Q: The target is a YbaK/proline--tRNA ligase associated domain protein from Bacillota, and the binder is a 63-residue minibinder.

Target sequence: MKQKVLETLDRLHIPYECEDHPAAYTMEEIEALHLTRPNESIAKNLFLRDGSGKRHFLVLAAGDKPVDLKTLRQTIGSSRLSFASEERLMKHLKVTKGSVSPMGILNDEHLAVEVFIDEELKDSSCIGVHPNDNTATVWISCADLEQVIRHHGNSVTYIPV

Starting binder: SPRPRRRARVRRTIRIGLSMLKIYLQAFLESLEDGDDTREDVAEDAKIFIDLARELLGYIRKN

Here is the predicted structure of the unmutated complex.
């Protein structure tokens, strides 16, 4: 829920900008967001599972750089990686495929999702994320995004992607 | 500071979409290599790939 995300950012005293827009959570979202924030670091949000389906990972990768899942599994220390189904998205993050966002971590009541962030993003002052609502975008620093995740209680690790 | 040109913006958007398709394809191929897939797992991976490919095609045709 968008309000829960914004209230959390306010409670943590995290500066952010929020923009409402039509639901453009795929290619349209990417196009629109590039125009409003020229200093934005673009991130891909990957919600993955291991081969057994017991572990779930939220990986933020720099936007247009290739990602090799065989290398990623070695870095993370998991078995094979696959995208998690929409059922798993709803179970753990309570979001649909069009609204995958690291802010979904606020809905992970069991702290089961392990978060990994591309170290290339570490120093970004501006990353756009959905507040669990694909009709809005919030821009915050990567450091503040990390703070939100850690404050909620999930593990978060910077990795080479 | 100069604004990005529409053509450069469209090209970057396509590149991001293609990067995602590549990741989905790799996930599908790795599931076959591990040999622990059910028929349902294979179908799910294929559906995810097809859905993204349709979205990217629609974006390309529109722009």
């Amino acid at each position: 829920m968008k309000q829960k995300v914004l209230e959390t950012l306010d409670r943590l005293h995290i500066p952010y900008e929020c923009e409402d827009h039509p639901a453009a959570y795929t290619m349209e979202e990417i196009e629109a967001l590039h125009l409003t924030r020229p200093n934005e670091s673009i991130a891909k949000n990957l919600f993955l599972r291991d081969g057994s389906g017991k572990r779930h990972f939220l990986v933020l990768a720099a936007g247009d750089k290739p990602v090799d899942l065989k290398t990623l599994r070695q870095t993370i220390g998991s078995s094979r990686l696959s995208f998690a189904s929409e059922e798993r998205l709803m179970k753990h993050l309570k979001v649909t495929k069009g609204s995958v966002s690291p802010m979904g971590i606020l809905n992970d009541e069991h702290l089961a999702v392990e978060v990994f962030i591309d170290e290339e993003l570490k120093d970004s002052s501006c990353i756009g994320v959905h507040p669990n609502d694909n009709t809005a975008t919030v821009w915050i620093s990567c450091a503040d995004l990390e703070q939100v995740i850690r404050h909620h209680g999930n593990s978060v690790t910077y990795i080479p992607v | 500071s100069p604004r990005p040109r529409r053509r450069a913006r469209v090209r970057r958007t396509i590149r991001i979409g293609l990067s995602m398709l590549k990741i989905y394809l790799q996930a599908f191929l790795e599931s076959l290599e591990d040999g622990d897939d059910t028929r349902e797992d294979v179908a799910e991976d294929a559906k995810i790939f097809i859905d993204l490919a349709r979205e990217l095609l629609g974006y390309i045709r529109k722009n």

What does the site look like?

A: The binder's two helices lie across nonpolar target residues, including M27, L46, V67, L69 and F83, bordered by charged ones such as E31, K70 and R80. All structures and binding effects described here are computed, not measured.

Q: What does T13→I do in the binder's first helix?

A: Predicted affinity is about the same, so the parent sequence, the best design so far, stays. Isoleucine keeps threonine's contact with target M27 and reaches target E31, while binder R9 stops resting against that glutamate.

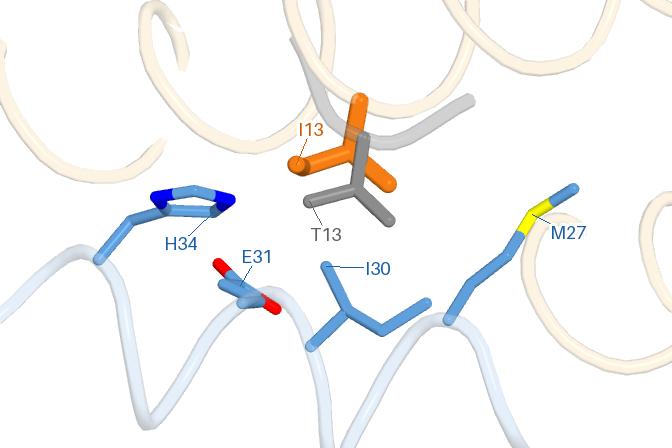
T13→I near target M27, I30, E31 and H34, with the old side chain gray, the new one orange and target residues blue. In every panel, a dashed line is a polar contact in that particular model; the text follows the consensus of the predictions, so the two can differ.

Q: And Y59→F, in the second helix?

A: Binding is predicted to change little. Removing the hydroxyl costs a hydrogen bond to target E31, but the ring still meets target M27 and now E28. Tyrosine stays.

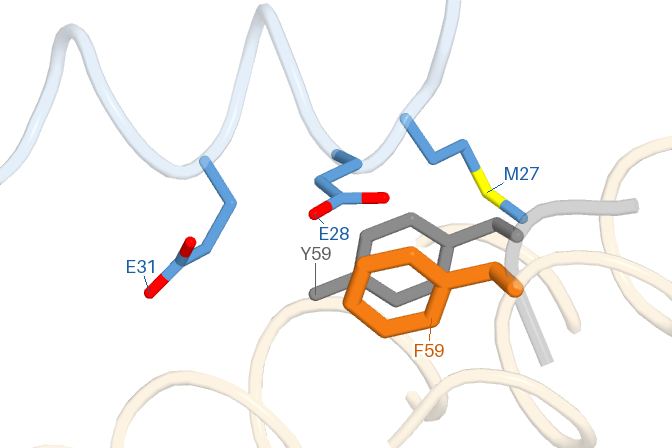
Y59→F beside target M27, E28 and E31.

Q: What about shortening a first-helix acid with E30→D?

A: This design is expected to bind much like the parent sequence and is not kept. Glutamate hydrogen-bonds to the backbone of target K70 but lies near the like charge of target D68. Aspartate leaves both for target R80, so loss and relief may cancel.

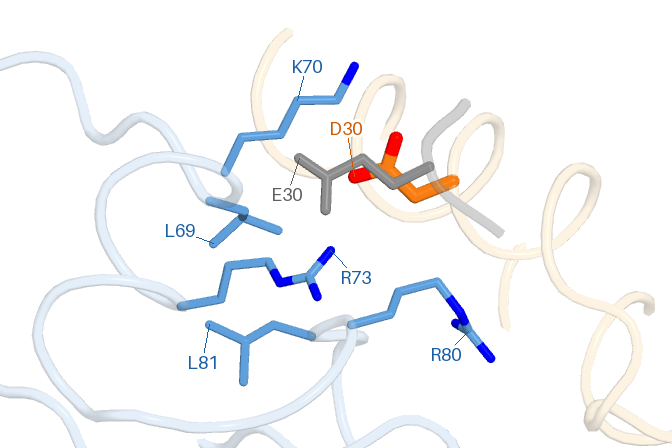
E30→D with target L69, K70 and R80.

Q: How does D37→L fare in the binder's loop?

A: It leaves predicted affinity essentially level. A salt bridge to target R80 gives way to leucine lying against the same arginine, suggesting that this charge pair is dispensable. The parent sequence stands.

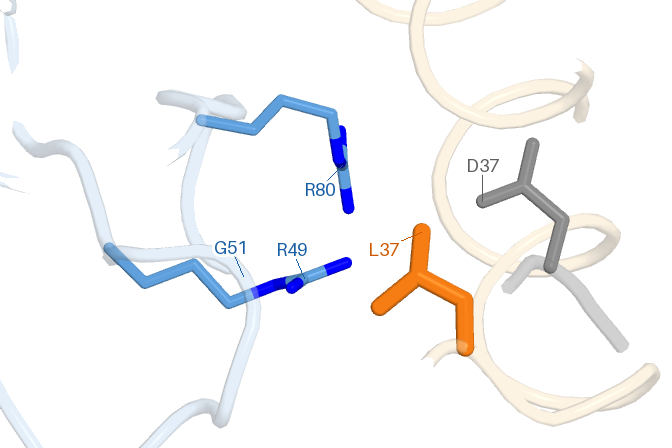
D37→L near target R49, G51 and R80.

Q: What happens with M20→R in the first helix?

A: It is predicted to weaken binding and is dropped. Methionine nestles against target K44, L46 and F83. The variant cannot be placed reliably, so its contacts are unknown, but a positive charge plausibly suits neither the nonpolar patch nor the lysine.

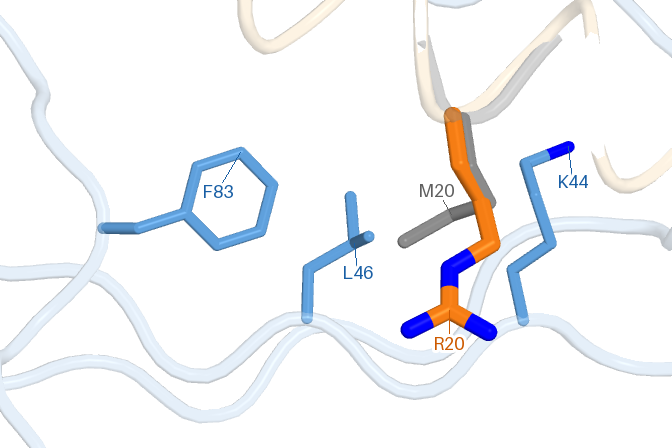
M20→R laid onto the earlier design's pose, with target K44, L46 and F83.

Q: Back at position 13, what does T13→V give?

A: No appreciable change in binding is predicted, and threonine remains. Like isoleucine, valine touches target E31 as well as M27. The site appears to accept all three beta-branched side chains about equally.

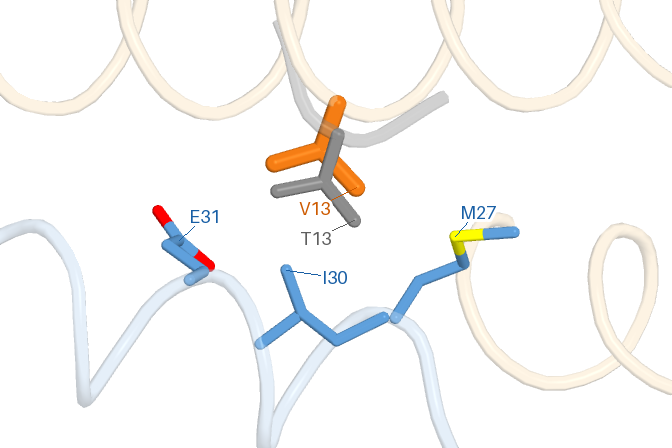
T13→V beside target M27, I30 and E31.

Q: And L52→F, on the second helix?

A: This mutation is predicted to strengthen binding. Leucine has no consistent target contact, whereas phenylalanine reaches target T26 and M27. The larger ring probably fills a gap, outweighing losses that include binder K62's salt bridge to target E28. F52 joins the parent sequence.

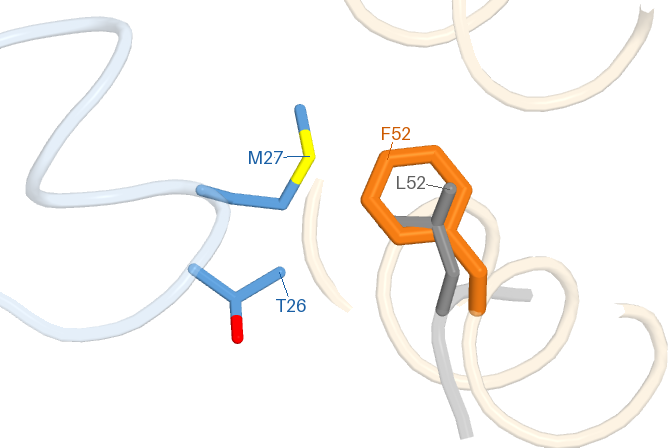
L52→F with target T26 and M27.

Q: What does E33→D do at the end of the first helix?

A: Predicted affinity hardly moves, so glutamate stays. The shorter acid loses the salt bridge to target K70 and finds no other steady partner, which suggests that this pair contributes little.

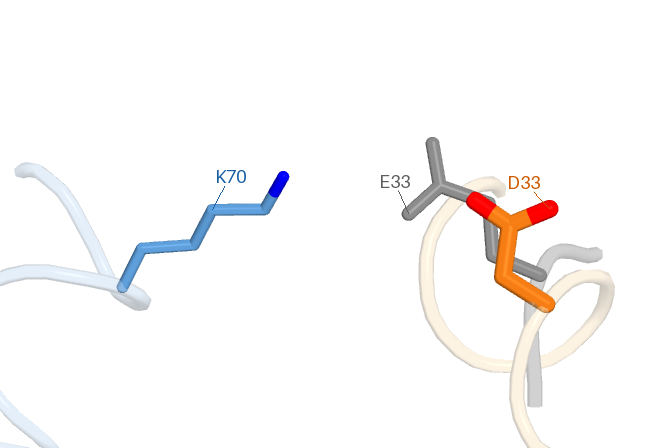
E33→D and target K70.

Q: How about E55→L in the second helix?

A: It is expected to be a comparable binder and is not carried forward. Glutamate and leucine both lean on target T26, a contact that apparently needs no charge.

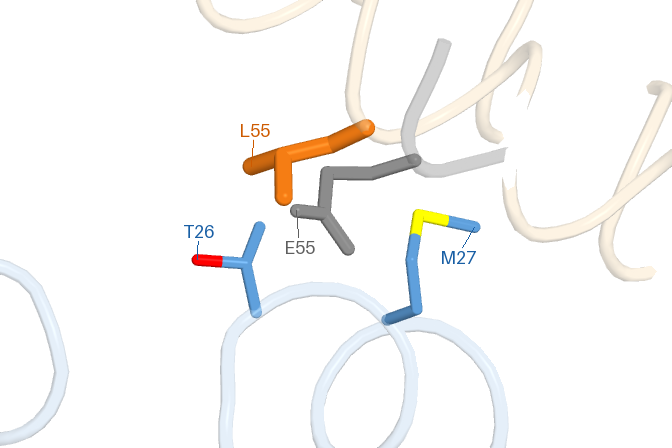
E55→L near target T26 and M27.

Q: I48→N puts a polar group on that helix. What follows?

A: Predicted affinity is higher, and N48 enters the parent sequence. Isoleucine touches target F83, while asparagine hydrogen-bonds to target K97. Binder M20 picks up contact with F83, and binder S19 gains a hydrogen bond to target K44. The benefit may come from adding polar bonds while the ring stays covered.

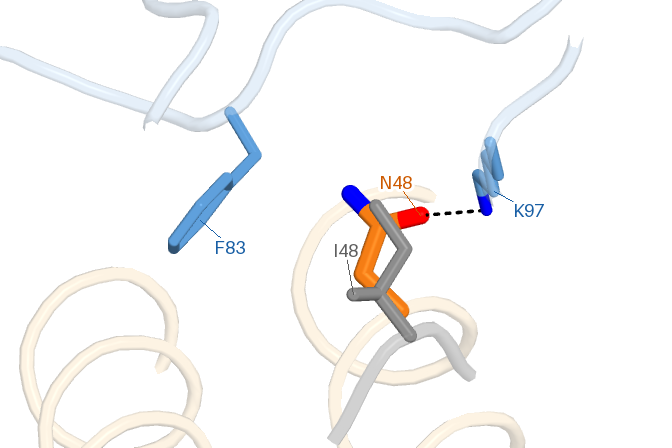
I48→N with target F83 and K97.

Q: What about R12→A/E30→N, both in the first helix?

A: Together they are predicted to improve binding, and both are kept. Alanine preserves arginine's contact with target L35. Asparagine stays against target K70 without placing a negative charge near target D68, and binder R15 gains a salt bridge to target D64. Reduced repulsion may help, but neither mutation can be credited alone.

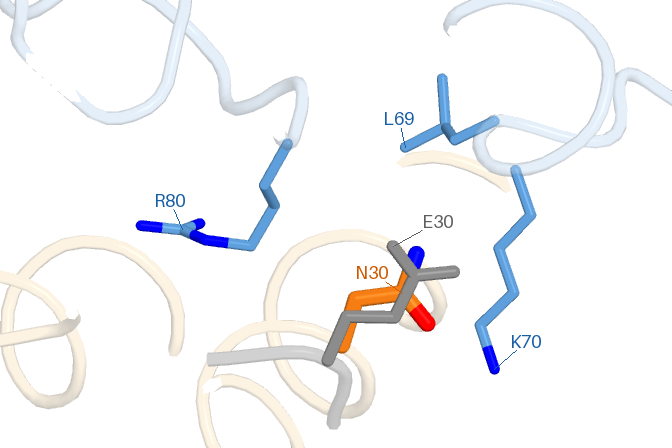
E30→N beside target L69, K70 and R80.

Q: What is the effect of A27→F on the same helix?

A: The design is expected to be a weaker binder, so alanine stays. Alanine only grazes target L69, R80, L81, S82 and F83. Phenylalanine presses against most of these plus target L48, while binder R9 loses its salt bridge to target E31. The ring may be too bulky for so close an approach.

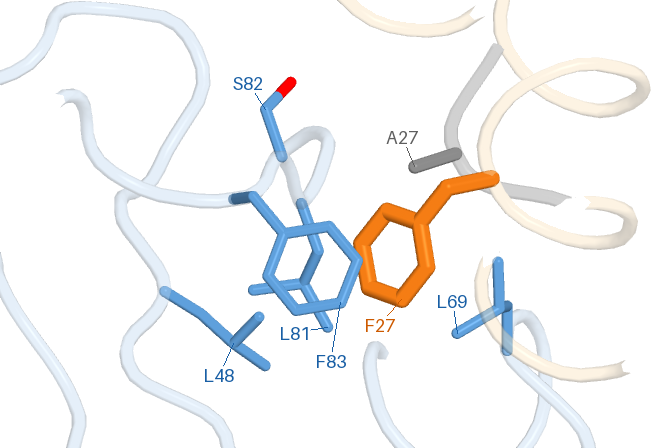
A27→F among target L48, L69, L81, S82 and F83.

Q: And E44→P in the second helix?

A: It is predicted to impair binding and is set aside. Glutamate touches target S85, whereas proline has no lasting target contact. Proline also lacks the backbone amide hydrogen used in helical bonding, so it may distort the helix.

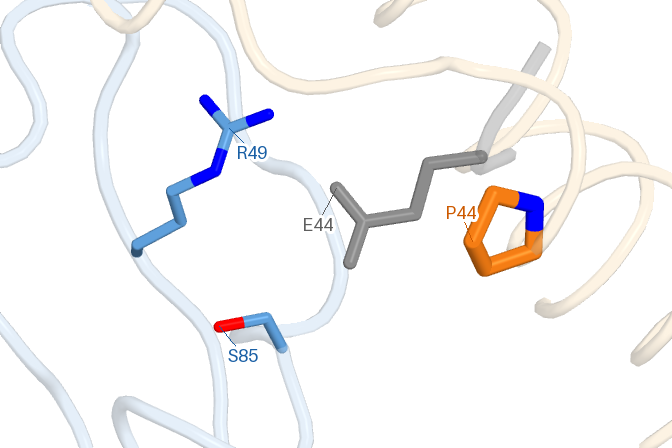
E44→P near target R49 and S85.

Q: Returning to the loop, how does D37→A do?

A: This is expected to be a stronger binder, and it becomes the parent sequence. Alanine gives up the salt bridge to target R80 and scarcely reaches it. However, binder D41 now pairs with that arginine and binder S31 settles against it. A small residue may make room for these partners, which would fit leucine's lack of benefit.

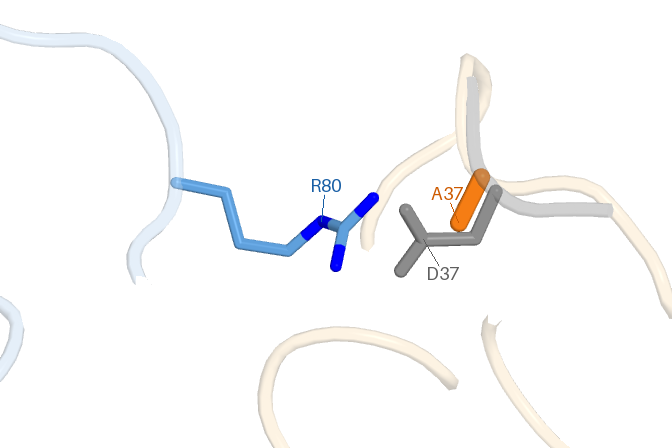
D37→A and target R80.

Q: What comes of D34→I/D41→Y, in the loop and second helix?

A: Predicted affinity is far lower, and neither is kept. Both aspartates form salt bridges to target R80, and D41 also pairs with target R49. Isoleucine instead touches target G51 and R80, tyrosine meets target R49 and S85, and the binder shifts position. Lost charge pairing is a likely cause, though each mutation's share is unknown.

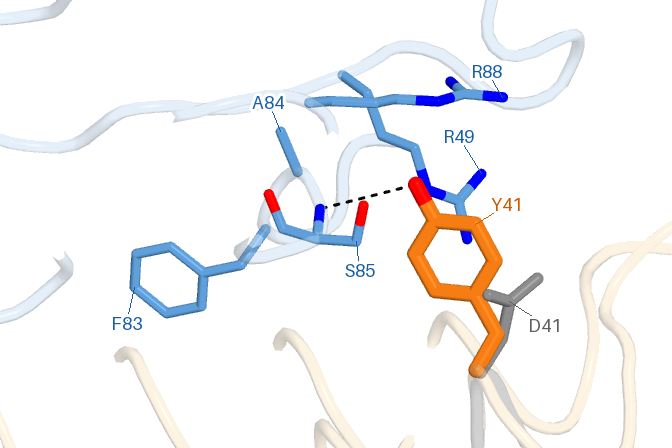
D41→Y near target R49, F83 and S85, with the old binder laid onto the new pose.

Q: What does I23→F do in the first helix?

A: It is predicted to weaken binding greatly, so isoleucine stays. Isoleucine fits among target L46, V67, L69 and F83. The ring trades target L46 and L69 for K44 and P66, and binder M20 loses contact with target F83. Shape seems to matter here as well as hydrophobicity.

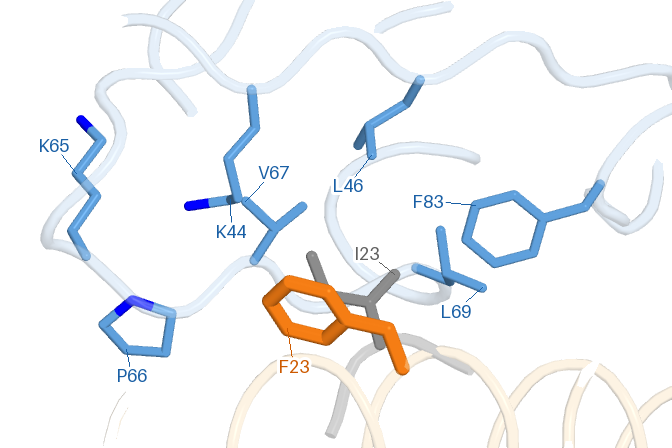
I23→F among target K44, L46, P66, V67, L69 and F83.

Q: How does Y59→F behave in the current parent sequence?

A: Again, predicted binding is about unchanged, and tyrosine is retained. Phenylalanine lies against target M27 and E31 without tyrosine's hydrogen bond to the latter, so the hydroxyl looks optional in both backgrounds.

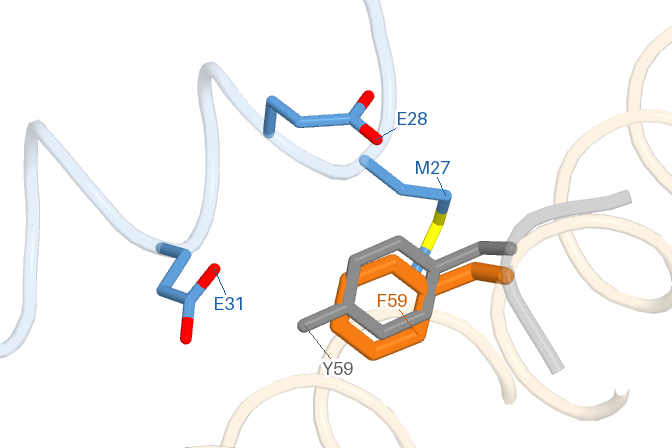
Y59→F with target M27, E28 and E31.

Q: And A37→Q in the loop?

A: The mutation is predicted to impair binding, so alanine remains. Glutamine makes fuller contact with target R80, but binder S31 and D41 lose their hold on that arginine. This supports the idea that a longer side chain competes with them.

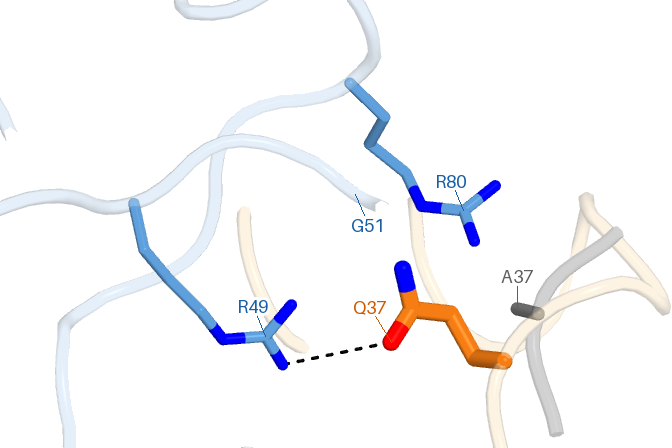
A37→Q near target R49, G51 and R80.

Q: What about S19→E in the first helix?

A: Predicted affinity is similar, and serine stays. Serine touches target K44 and hydrogen-bonds to the backbone of target D64 and K65. Glutamate instead lies along target K65 and P66, perhaps an even trade.

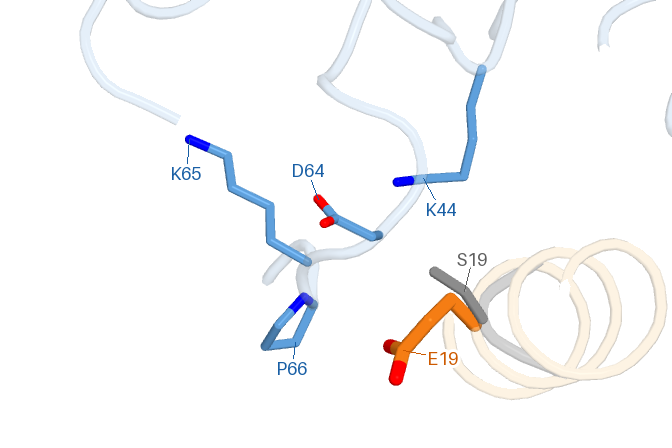
S19→E beside target K44, D64, K65 and P66.

Q: Which design is best overall?

A: The one carrying R12→A/E30→N/D37→A/I48→N/L52→F. It is expected to be a far stronger binder than the start, and its interface is modelled with confidence.

Final binder: SPRPRRRARVRATIRIGLSMLKIYLQAFLNSLEDGDATREDVAEDAKNFIDFARELLGYIRKN

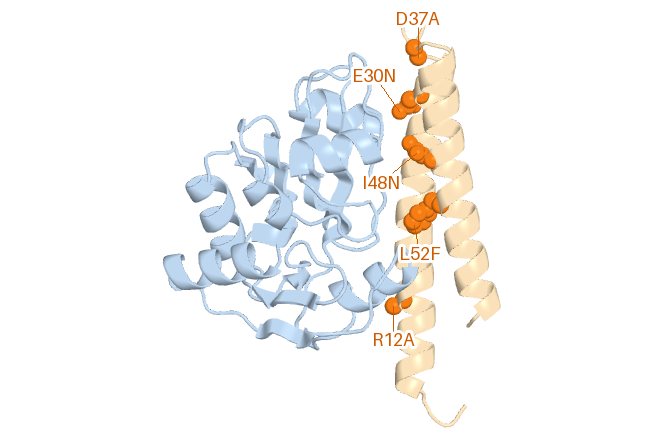
The whole final complex, with the target pale blue, the binder pale orange and side chains that differ from the start as orange spheres.

Q: What does this target want from a binder?

A: The predictions favor a closely fitted nonpolar center, with binder M20 and I23 against target L46 and F83, I16 alongside, and a small alanine at 27. On the second helix, they favor an aromatic ring at 52 reaching target T26 and M27, and asparagine at 48 bonding to target K97.

They also favor acids at binder 34 and 41 facing the target's arginines, with alanine at 37 apparently leaving room for target R80. Alanine at 12 and neutral asparagine at 30 are favored as a pair. Binder positions 13, 19, 33, 55 and 59 tolerate the substitutions tried.

The predictions argue against arginine at 20, phenylalanine at 23 or 27, glutamine at 37, proline at 44, and replacing both acids at 34 and 41 with bulky uncharged residues.